Biochemist: Which surface of the target, an LLM class flavin-dependent oxidoreductase from Actinomycetes, does this nanobody cover? Both chains are numbered sequentially, without an antibody scheme.

The target is: MRTGIVVTARPGVEELAVLAEELGFSSFWVYDTPMVNGDPFISLGLCAKATSRIKLGIGVTSPALRSSPAAAAAVASLNAIAPGRVICGIGTGNTARRTLGMLPTKMAELEAFTASMQDLTAGRETGYTEGDLARTIKFLHVGPYVNVTDPVEFVVAAFGAKAARIAGRRGAGVISFGLLAPEAWTAFDAARREAAREAGRPRRPSPT

The starting nanobody is: EVQLVESGGGLVQAGGSLRLSCVASGISISDDDLAWYRQPPGNERDWVATIEGTTTKYADSVKGRFTVSRDNAKNTLYLQMNSLEPEDTATYYCWDDDYEIWGQGTLVTVSS

Here is the predicted structure of the unmutated complex.
């Protein structure tokens, strides 16, 4: 992955996704910031229908915003529209949540959510806890409704060591939006390219 | 409201000591990995010290002079700063690595 664009969810966003694809961007991302912007999965569905090659990313969702079954359903449904082009970004979302005065998400919840998401979007069973109730869950009807066959790439938004270690344990990529210096920007770009390489190498523009 | 609030900064002469506090509200920091960072005037934020469980780690520039600790009953992270040098002048921030949140900072000025 060379470069990606991150935009807010709204009607008409798919026109920007088409432009990003034409300009040779490797990925196009939509924020998951409810109450601030529109729904990212509706926006990405429009982008998926309007484009044919560009990777489409949620940048990022979190356990504080959605349950893992609901998020997996959205991601697997998007993957049915844009097979193998989906990148699921996962983070705490705590920067946006503090702006809204909401309670933050802890790293243990982030890891459990990531693991559950990876299982579900691959068509596997996963453990799921709701309050005191723990159950094994999976997609019941896969073929006509969702795509759990083509892989979904996962990246973890990491601002600290604990989040980066979660990405390592889960075999997920790392993405960071904090830019402090040119060296930090280079490190973010390297992590972005590694995450895209793990999901499928983005095509570089030909010199011709 | 979820907050990390630093206090204890101020003006101190070289060779002096200060103790910084970071009080958490709206969350418990008892089981969290916590750190202190500092931002010298006109520079980027630098790591100072980390506490993970009972394990402490320090930047080379502060080893032997600074001690990080916590008091879980008071929901507070501390930084004891001894043998202060003018190079220690900075705004000091606490960081909770389990929630990925910063405090607002407290200014430490060390005069020669």
């Amino acid at each position: 992955m060379r470069t990606g664009i991150v935009v807010t969810a709204r009607p008409g966003v798919e026109e920007l996704a088409v432009l990003a694809e034409e300009l040779g961007f490797s990925s196009f991302w939509v924020y998951d910031t409810p109450m601030v912007n529109g729904d990212p999965f509706i926006s990405l569905g429009l982008c998926a229908k309007a484009t044919s090659r560009i990777k489409l990313g949620i940048g990022v969702t979190s356990p504080a915003l959605r349950s893992s079954p609901a998020a997996a359903a959205a991601v697997a449904s998007l993957n049915a529209i844009a097979p193998g082009r989906v990148i699921c970004g996962i983070g705490t979302g705590n920067t946006a949540r503090r702006t809204l005065g909401m309670l933050p998400t802890k790293m243990a919840e982030l890891e459990a959510f990531t693991a559950s998401m990876q299982d579900l979007t691959a068509g596997r069973e996963t453990g799921y806890t709701e309050g005191d109730l723990a159950r094994t869950i999976k997609f019941l009807h896969v073929g006509p409704y969702v795509n759990v066959t083509d892989p979904v790439e996962f990246v973890v938004a990491a601002f600290g060591a604990k989040a980066a270690r979660i990405a390592g344990r889960r075999g997920a990529g790392v993405i960071s939006f904090g830019l402090l210096a040119p060296e930090a920007w280079t490190a973010f770009d390297a992590a972005r390219r590694e995450a895209a390489r793990e999901a499928g190498r983005p095509r570089r523009p030909s010199p011709t | 409201e979820v907050q990390l609030v630093e206090s204890g900064g101020g003006l101190v002469q070289a060779g002096g000591s200060l103790r910084l506090s970071c009080v958490a509200s709206g969350i418990s920091i008892s089981d969290d990995d916590l750190a202190w960072y500092r931002q010298p005037p006109g520079n980027e934020r630098d790591w100072v010290a980390t506490i993970e469980g009972t394990t402490t780690k320090y930047a080379d520039s502060v080893k032997g002079r600074f001690t990080v600790s916590r008091d879980n009953a008071k929901n507070t992270l501390y930084l004891q700063m001894n043998s202060l040098e003018p190079e220690d002048t900075a705004t000091y921030y606490c960081w909770d690595d389990d929630y990925e949140i910063w405090g607002q900072g407290t200014l430490v000025t060390v005069s020669s």

Structural biologist: It covers the target's P104 to M107 stretch, nearby N94, and the F159 and G160 loop leading into a helix bearing A161, K162 and R165. The binder meets this surface mainly through CDR3, helped by CDR1. All structures and outcomes here are computed rather than measured.

Biochemist: Binder E100, in CDR3, rests against target M107 and F159 and hydrogen-bonds to the backbone of F159 and G160. Is E100R beneficial for engaging the target?

Structural biologist: No, it is predicted to be highly detrimental. No reliable pose emerges, probably because arginine cannot accept hydrogen bonds as glutamate does.

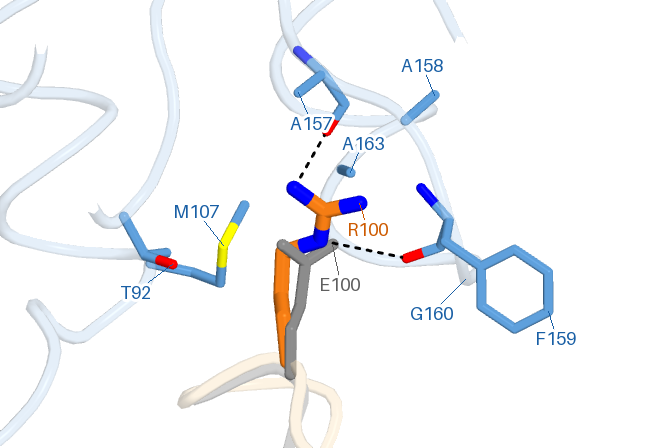
E100R near target M107, F159 and G160, with the old side chain gray, the new one orange and target residues blue. In every panel, a dashed line is a polar contact in that particular model; the description keeps to bonds found in a majority of the models.

Biochemist: Binder E52, in CDR2, only grazes target R165. Would E52R be worth keeping?

Structural biologist: No, predicted binding declines steeply. The binder's placement becomes uncertain, perhaps through repulsion between the two arginines.

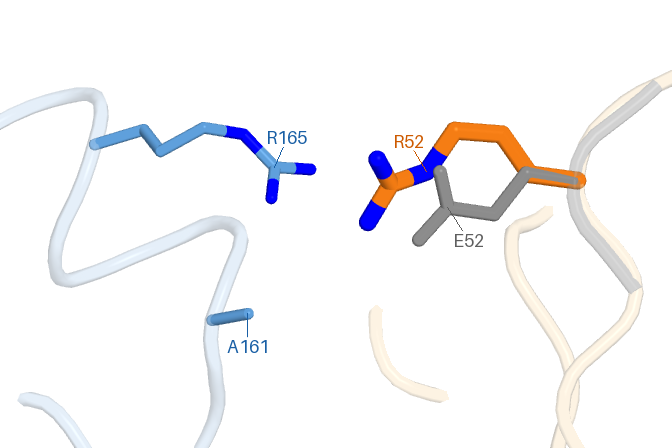
E52R with target A161 and R165.

Biochemist: Back at binder E100, bonded to the target's F159 loop, what does E100I do to the strength of the complex?

Structural biologist: It is expected to weaken it greatly, and no convincing arrangement appears. Isoleucine might suit the hydrophobic neighbours, but its side chain cannot form hydrogen bonds.

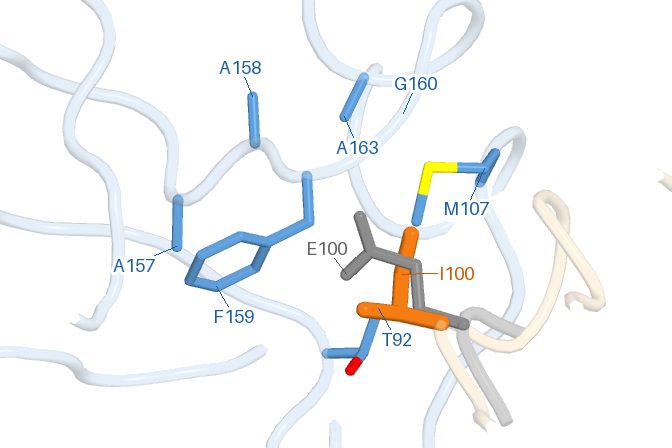
E100I with target M107, F159 and G160.

Biochemist: Binder Y99, in CDR3, lies against target P104, T105 and K106, with a backbone hydrogen bond to N94. Is the nanobody a worse binder after Y99V?

Structural biologist: No, it is predicted to bind better, and this variant becomes the baseline. Valine keeps all those contacts except T105, while binder S28 gains a backbone hydrogen bond to target K106. The smaller side chain may let CDR1 settle closer.

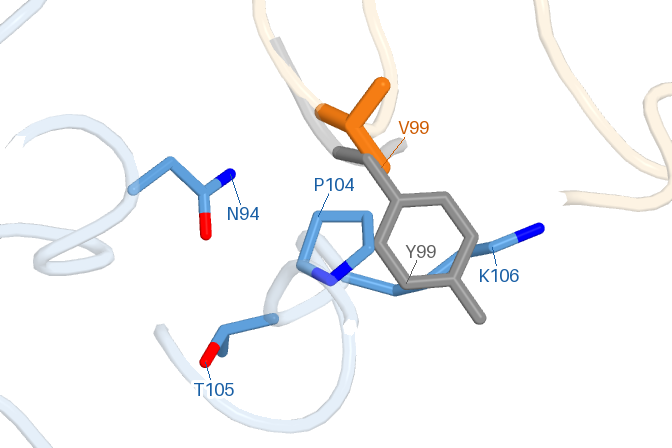
Y99V with target N94, P104, T105 and K106.

Biochemist: Binder D97, in CDR3, touches target G160 and K162 and hydrogen-bonds to the backbone of A161 and K162. Can D97T be regarded as beneficial?

Structural biologist: No, the prediction is far worse, with no dependable pose. Aspartate probably caps the start of the target helix, where exposed backbone NH groups welcome a negative charge that threonine lacks.

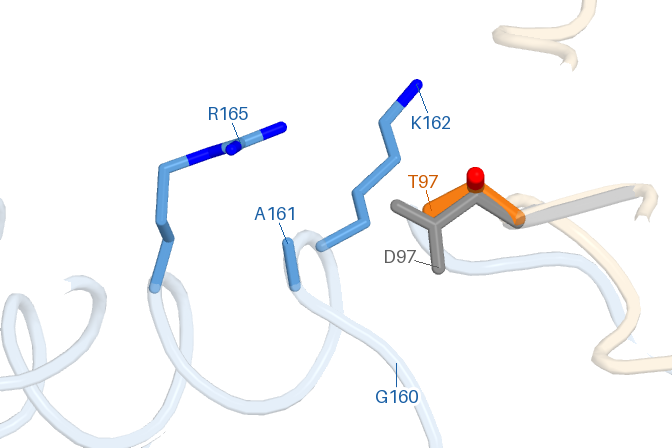
D97T with target G160, A161 and K162.

Biochemist: Binder V99 contacts target P104 and K106 and bonds to N94. If V99D were adopted, would it be worth keeping?

Structural biologist: No, modelled binding falls sharply. Aspartate retains the N94 and P104 contacts and forms a salt bridge with K106, while binder E100 and W102 gain hydrogen bonds to target T92 and R98, respectively. However, binder S28 and D32 lose their bonds to K106, and binder D98 loses its backbone bond to target M107. The new charge may draw the lysine away from its existing partners.

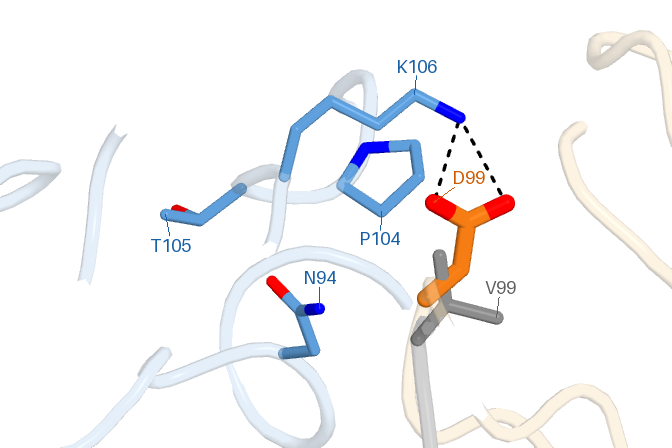
V99D with target N94, P104 and K106.

Biochemist: Binder D97 holds the backbone of target A161 and K162. What does the similarly shaped asparagine of D97N do to the complex?

Structural biologist: It weakens it severely in the prediction. Asparagine still touches K162, but both hydrogen bonds vanish, as does a salt bridge from binder D33 to target R165. Together with D97T, this suggests that the charge matters.

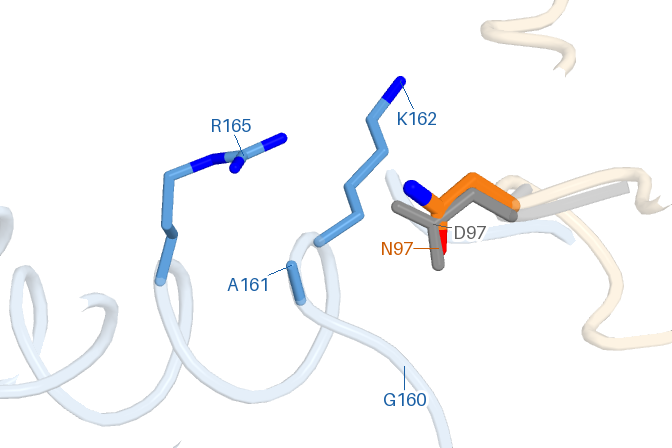
D97N with target A161, K162 and R165.

Biochemist: Binder D98, in CDR3, pairs backbone to backbone with target M107 and forms a salt bridge with K162. Is binding worse after D98Y?

Structural biologist: Yes, it is computed to be much worse, and the pose is unresolved. Tyrosine removes the charge and may also crowd the site.

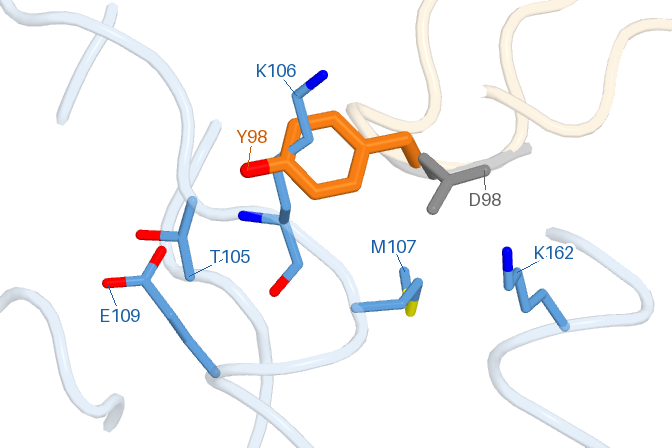
D98Y with target K106, M107 and K162.

Biochemist: Is D98G beneficial, removing that same side chain from beside target K162?

Structural biologist: No, it is predicted to be very damaging, again without a trustworthy pose. Bulk cannot explain this one, so the missing salt bridge is the likelier common cause.

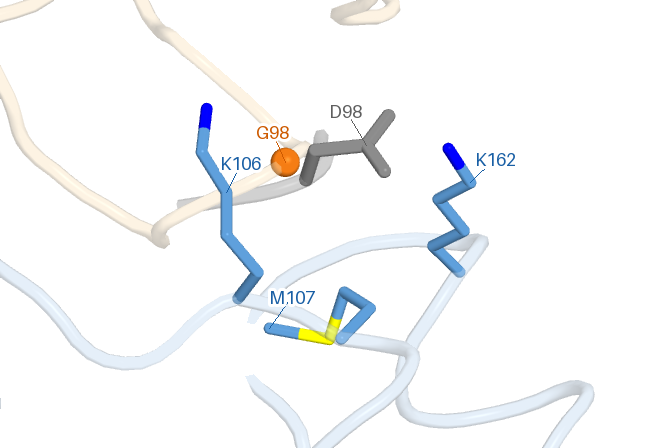
D98G with target K106, M107 and K162.

Biochemist: Binder I27, in CDR1, leans on target P104. Would I27Y be worth adopting?

Structural biologist: Yes, predicted binding improves, and it joins Y99V in the baseline. Tyrosine stays on P104 and binder V2 gains contacts with target R98 and G101, although salt bridges from binder D33 and E52 to target R165 are lost. Aromatic rings often sit well against proline, which may explain the gain.

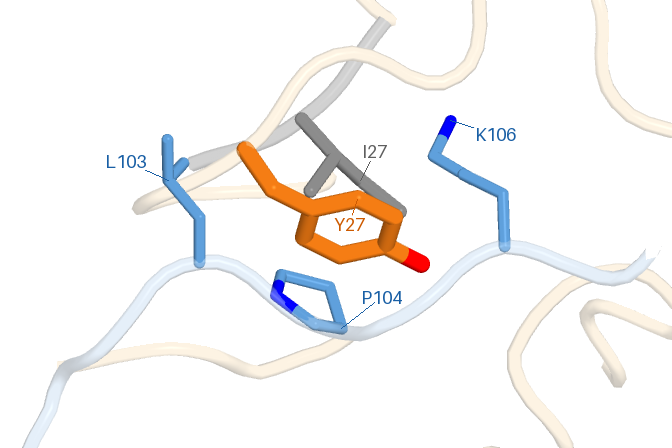
I27Y with target L103, P104 and K106.

Biochemist: Next door, binder G26 just brushes target L103. How does G26R affect the strength of the complex?

Structural biologist: It weakens the modelled complex. Arginine finds no lasting partner. Binder V2 trades target R98, G101 and P104 for M102, while binder Y27 and V99 pick up L103. Losing glycine's flexibility may shift the loop unfavorably.

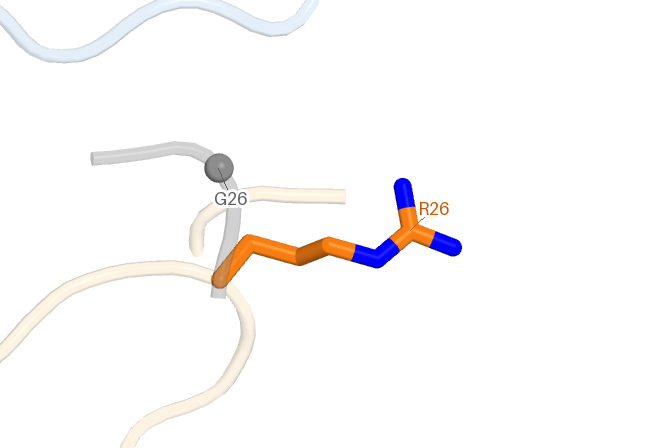
G26R, with no target residue close enough to be drawn.

Biochemist: Binder E52 now has only a marginal contact with target R165. Does E52A bind worse than the baseline?

Structural biologist: No, it is predicted to bind about the same, so the baseline stands. Alanine makes no steady contact. The glutamate seems dispensable here, suggesting that E52R suffers from the added arginine.

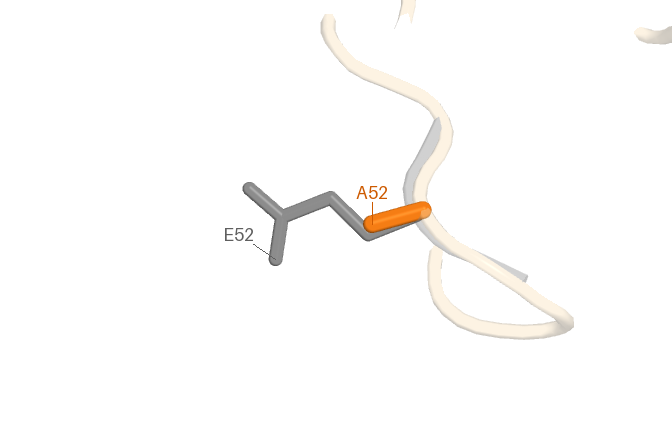
E52A, with no target residue within drawing distance.

Biochemist: At binder D98, the partner of target M107 and K162, can D98M be considered helpful?

Structural biologist: No, expected binding is far poorer, with no credible placement. A flexible hydrophobic chain fails like tyrosine and glycine, again pointing to a need for negative charge.

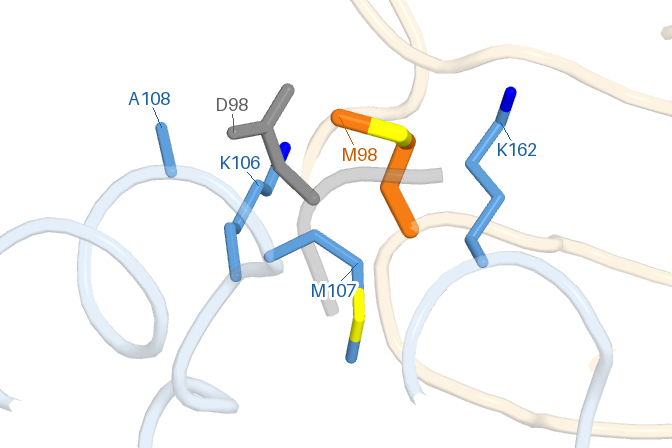
D98M with target K106, M107, A108 and K162.

Biochemist: Binder E100 both contacts target M107 and F159 and bonds to the loop backbone. Would E100L be worth keeping?

Structural biologist: No, computed binding drops heavily. Leucine still touches both residues, but the hydrogen bonds disappear, and binder V2 leaves target G101. Hydrophobic contact alone appears insufficient.

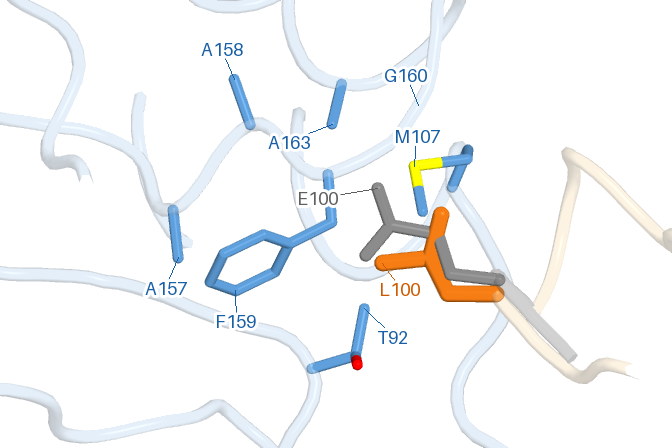
E100L with target M107, F159 and G160.

Biochemist: Binder I101, in CDR3, scarcely reaches target R98. What does I101W do to the complex?

Structural biologist: It is predicted to strengthen it, and the swap enters the baseline. Tryptophan lies against target N94, R98 and P104 and hydrogen-bonds to the N94 backbone. Binder W102 gains a backbone bond to R98, while V2 lets go of R98 and P104. The broad ring probably fills space that isoleucine leaves open, while supplying a hydrogen-bond donor.

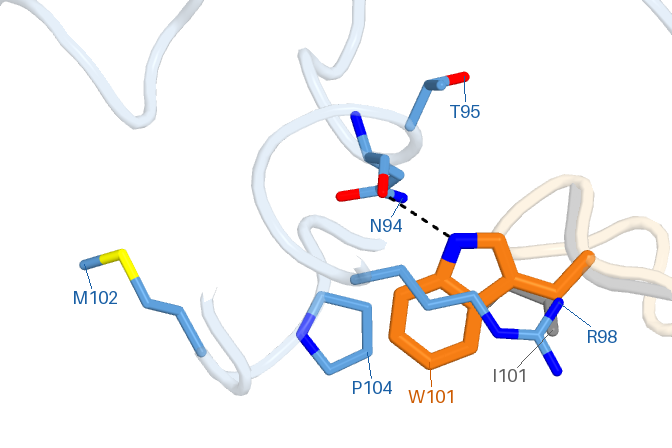
I101W with target N94, R98 and P104.

Biochemist: Is the nanobody worse after E100P, which replaces the glutamate bonded to target F159 and G160?

Structural biologist: Yes, predicted binding is far worse, and no pose is well defined. Proline cannot supply those hydrogen bonds and may also distort CDR3.

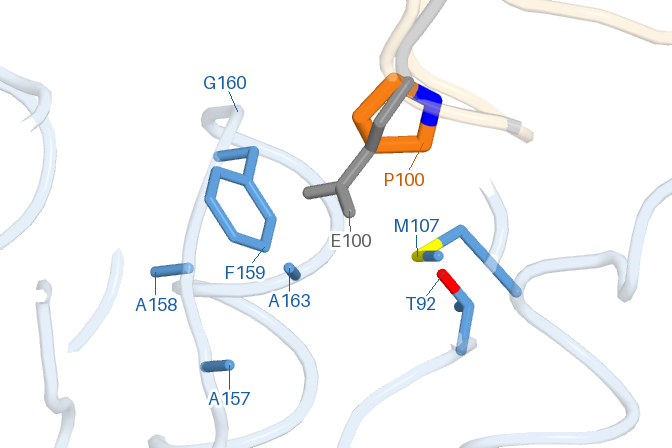
E100P with target M107, F159 and G160.

Biochemist: Binder G53, in CDR2, has no consistent contact with the target. Is G53K beneficial?

Structural biologist: No, it is inconsequential in the prediction and is not carried forward. Lysine finds no stable partner either, presumably because it lies outside the interface.

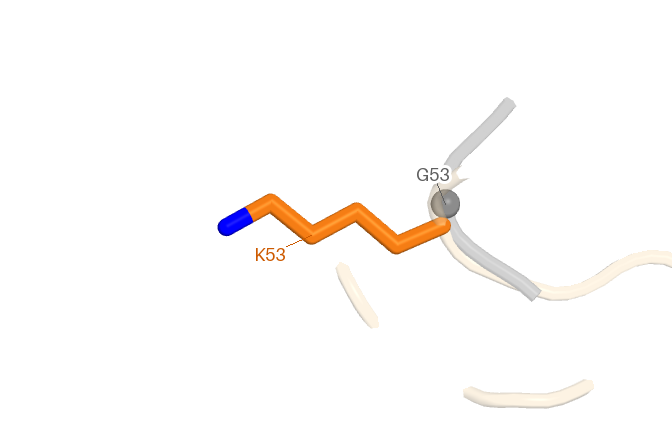
G53K, with no target residue near enough to be drawn.

Biochemist: Which design is best overall?

Structural biologist: The one carrying I27Y, Y99V and I101W. Its predicted binding is far better than the starting design's, and its interface is modelled with confidence.

Its sequence is: EVQLVESGGGLVQAGGSLRLSCVASGYSISDDDLAWYRQPPGNERDWVATIEGTTTKYADSVKGRFTVSRDNAKNTLYLQMNSLEPEDTATYYCWDDDVEWWGQGTLVTVSS

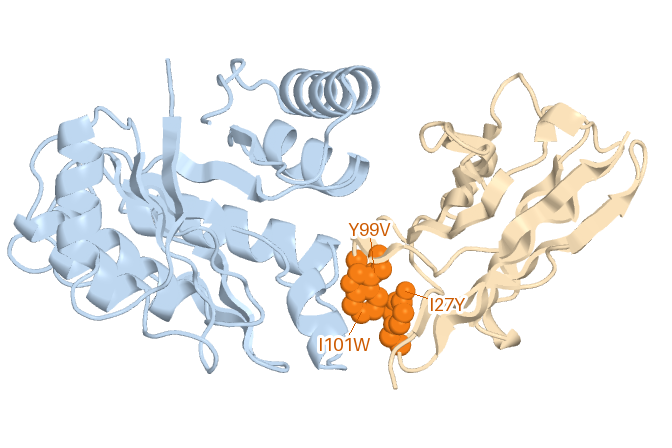
The whole final complex, with the target pale blue, the binder pale orange and the I27Y, Y99V and I101W side chains as orange spheres.

Biochemist: What does this target want from a binder?

Structural biologist: The predictions favor an acidic CDR3 core: binder D97 at the backbone of target A161 and K162, D98 paired with K162, and E100 at the backbone of F159 and G160. Binder D32 and D33 add salt bridges to target K106 and K162, respectively, and binder W95 rests on F159, though no swap tests those three.

Around target P104, they favor hydrophobic and aromatic side chains on the binder: a compact valine at 99, tyrosine at 27, and tryptophan at 101 reaching target N94 and R98.

They argue against replacing any of the three core acids, even with similarly shaped or hydrophobic residues, against aspartate at binder position 99, and against arginine at 26 or 52. Negative charge appears to help where it has a well-placed partner, but may hurt where it competes for a lysine that is already engaged.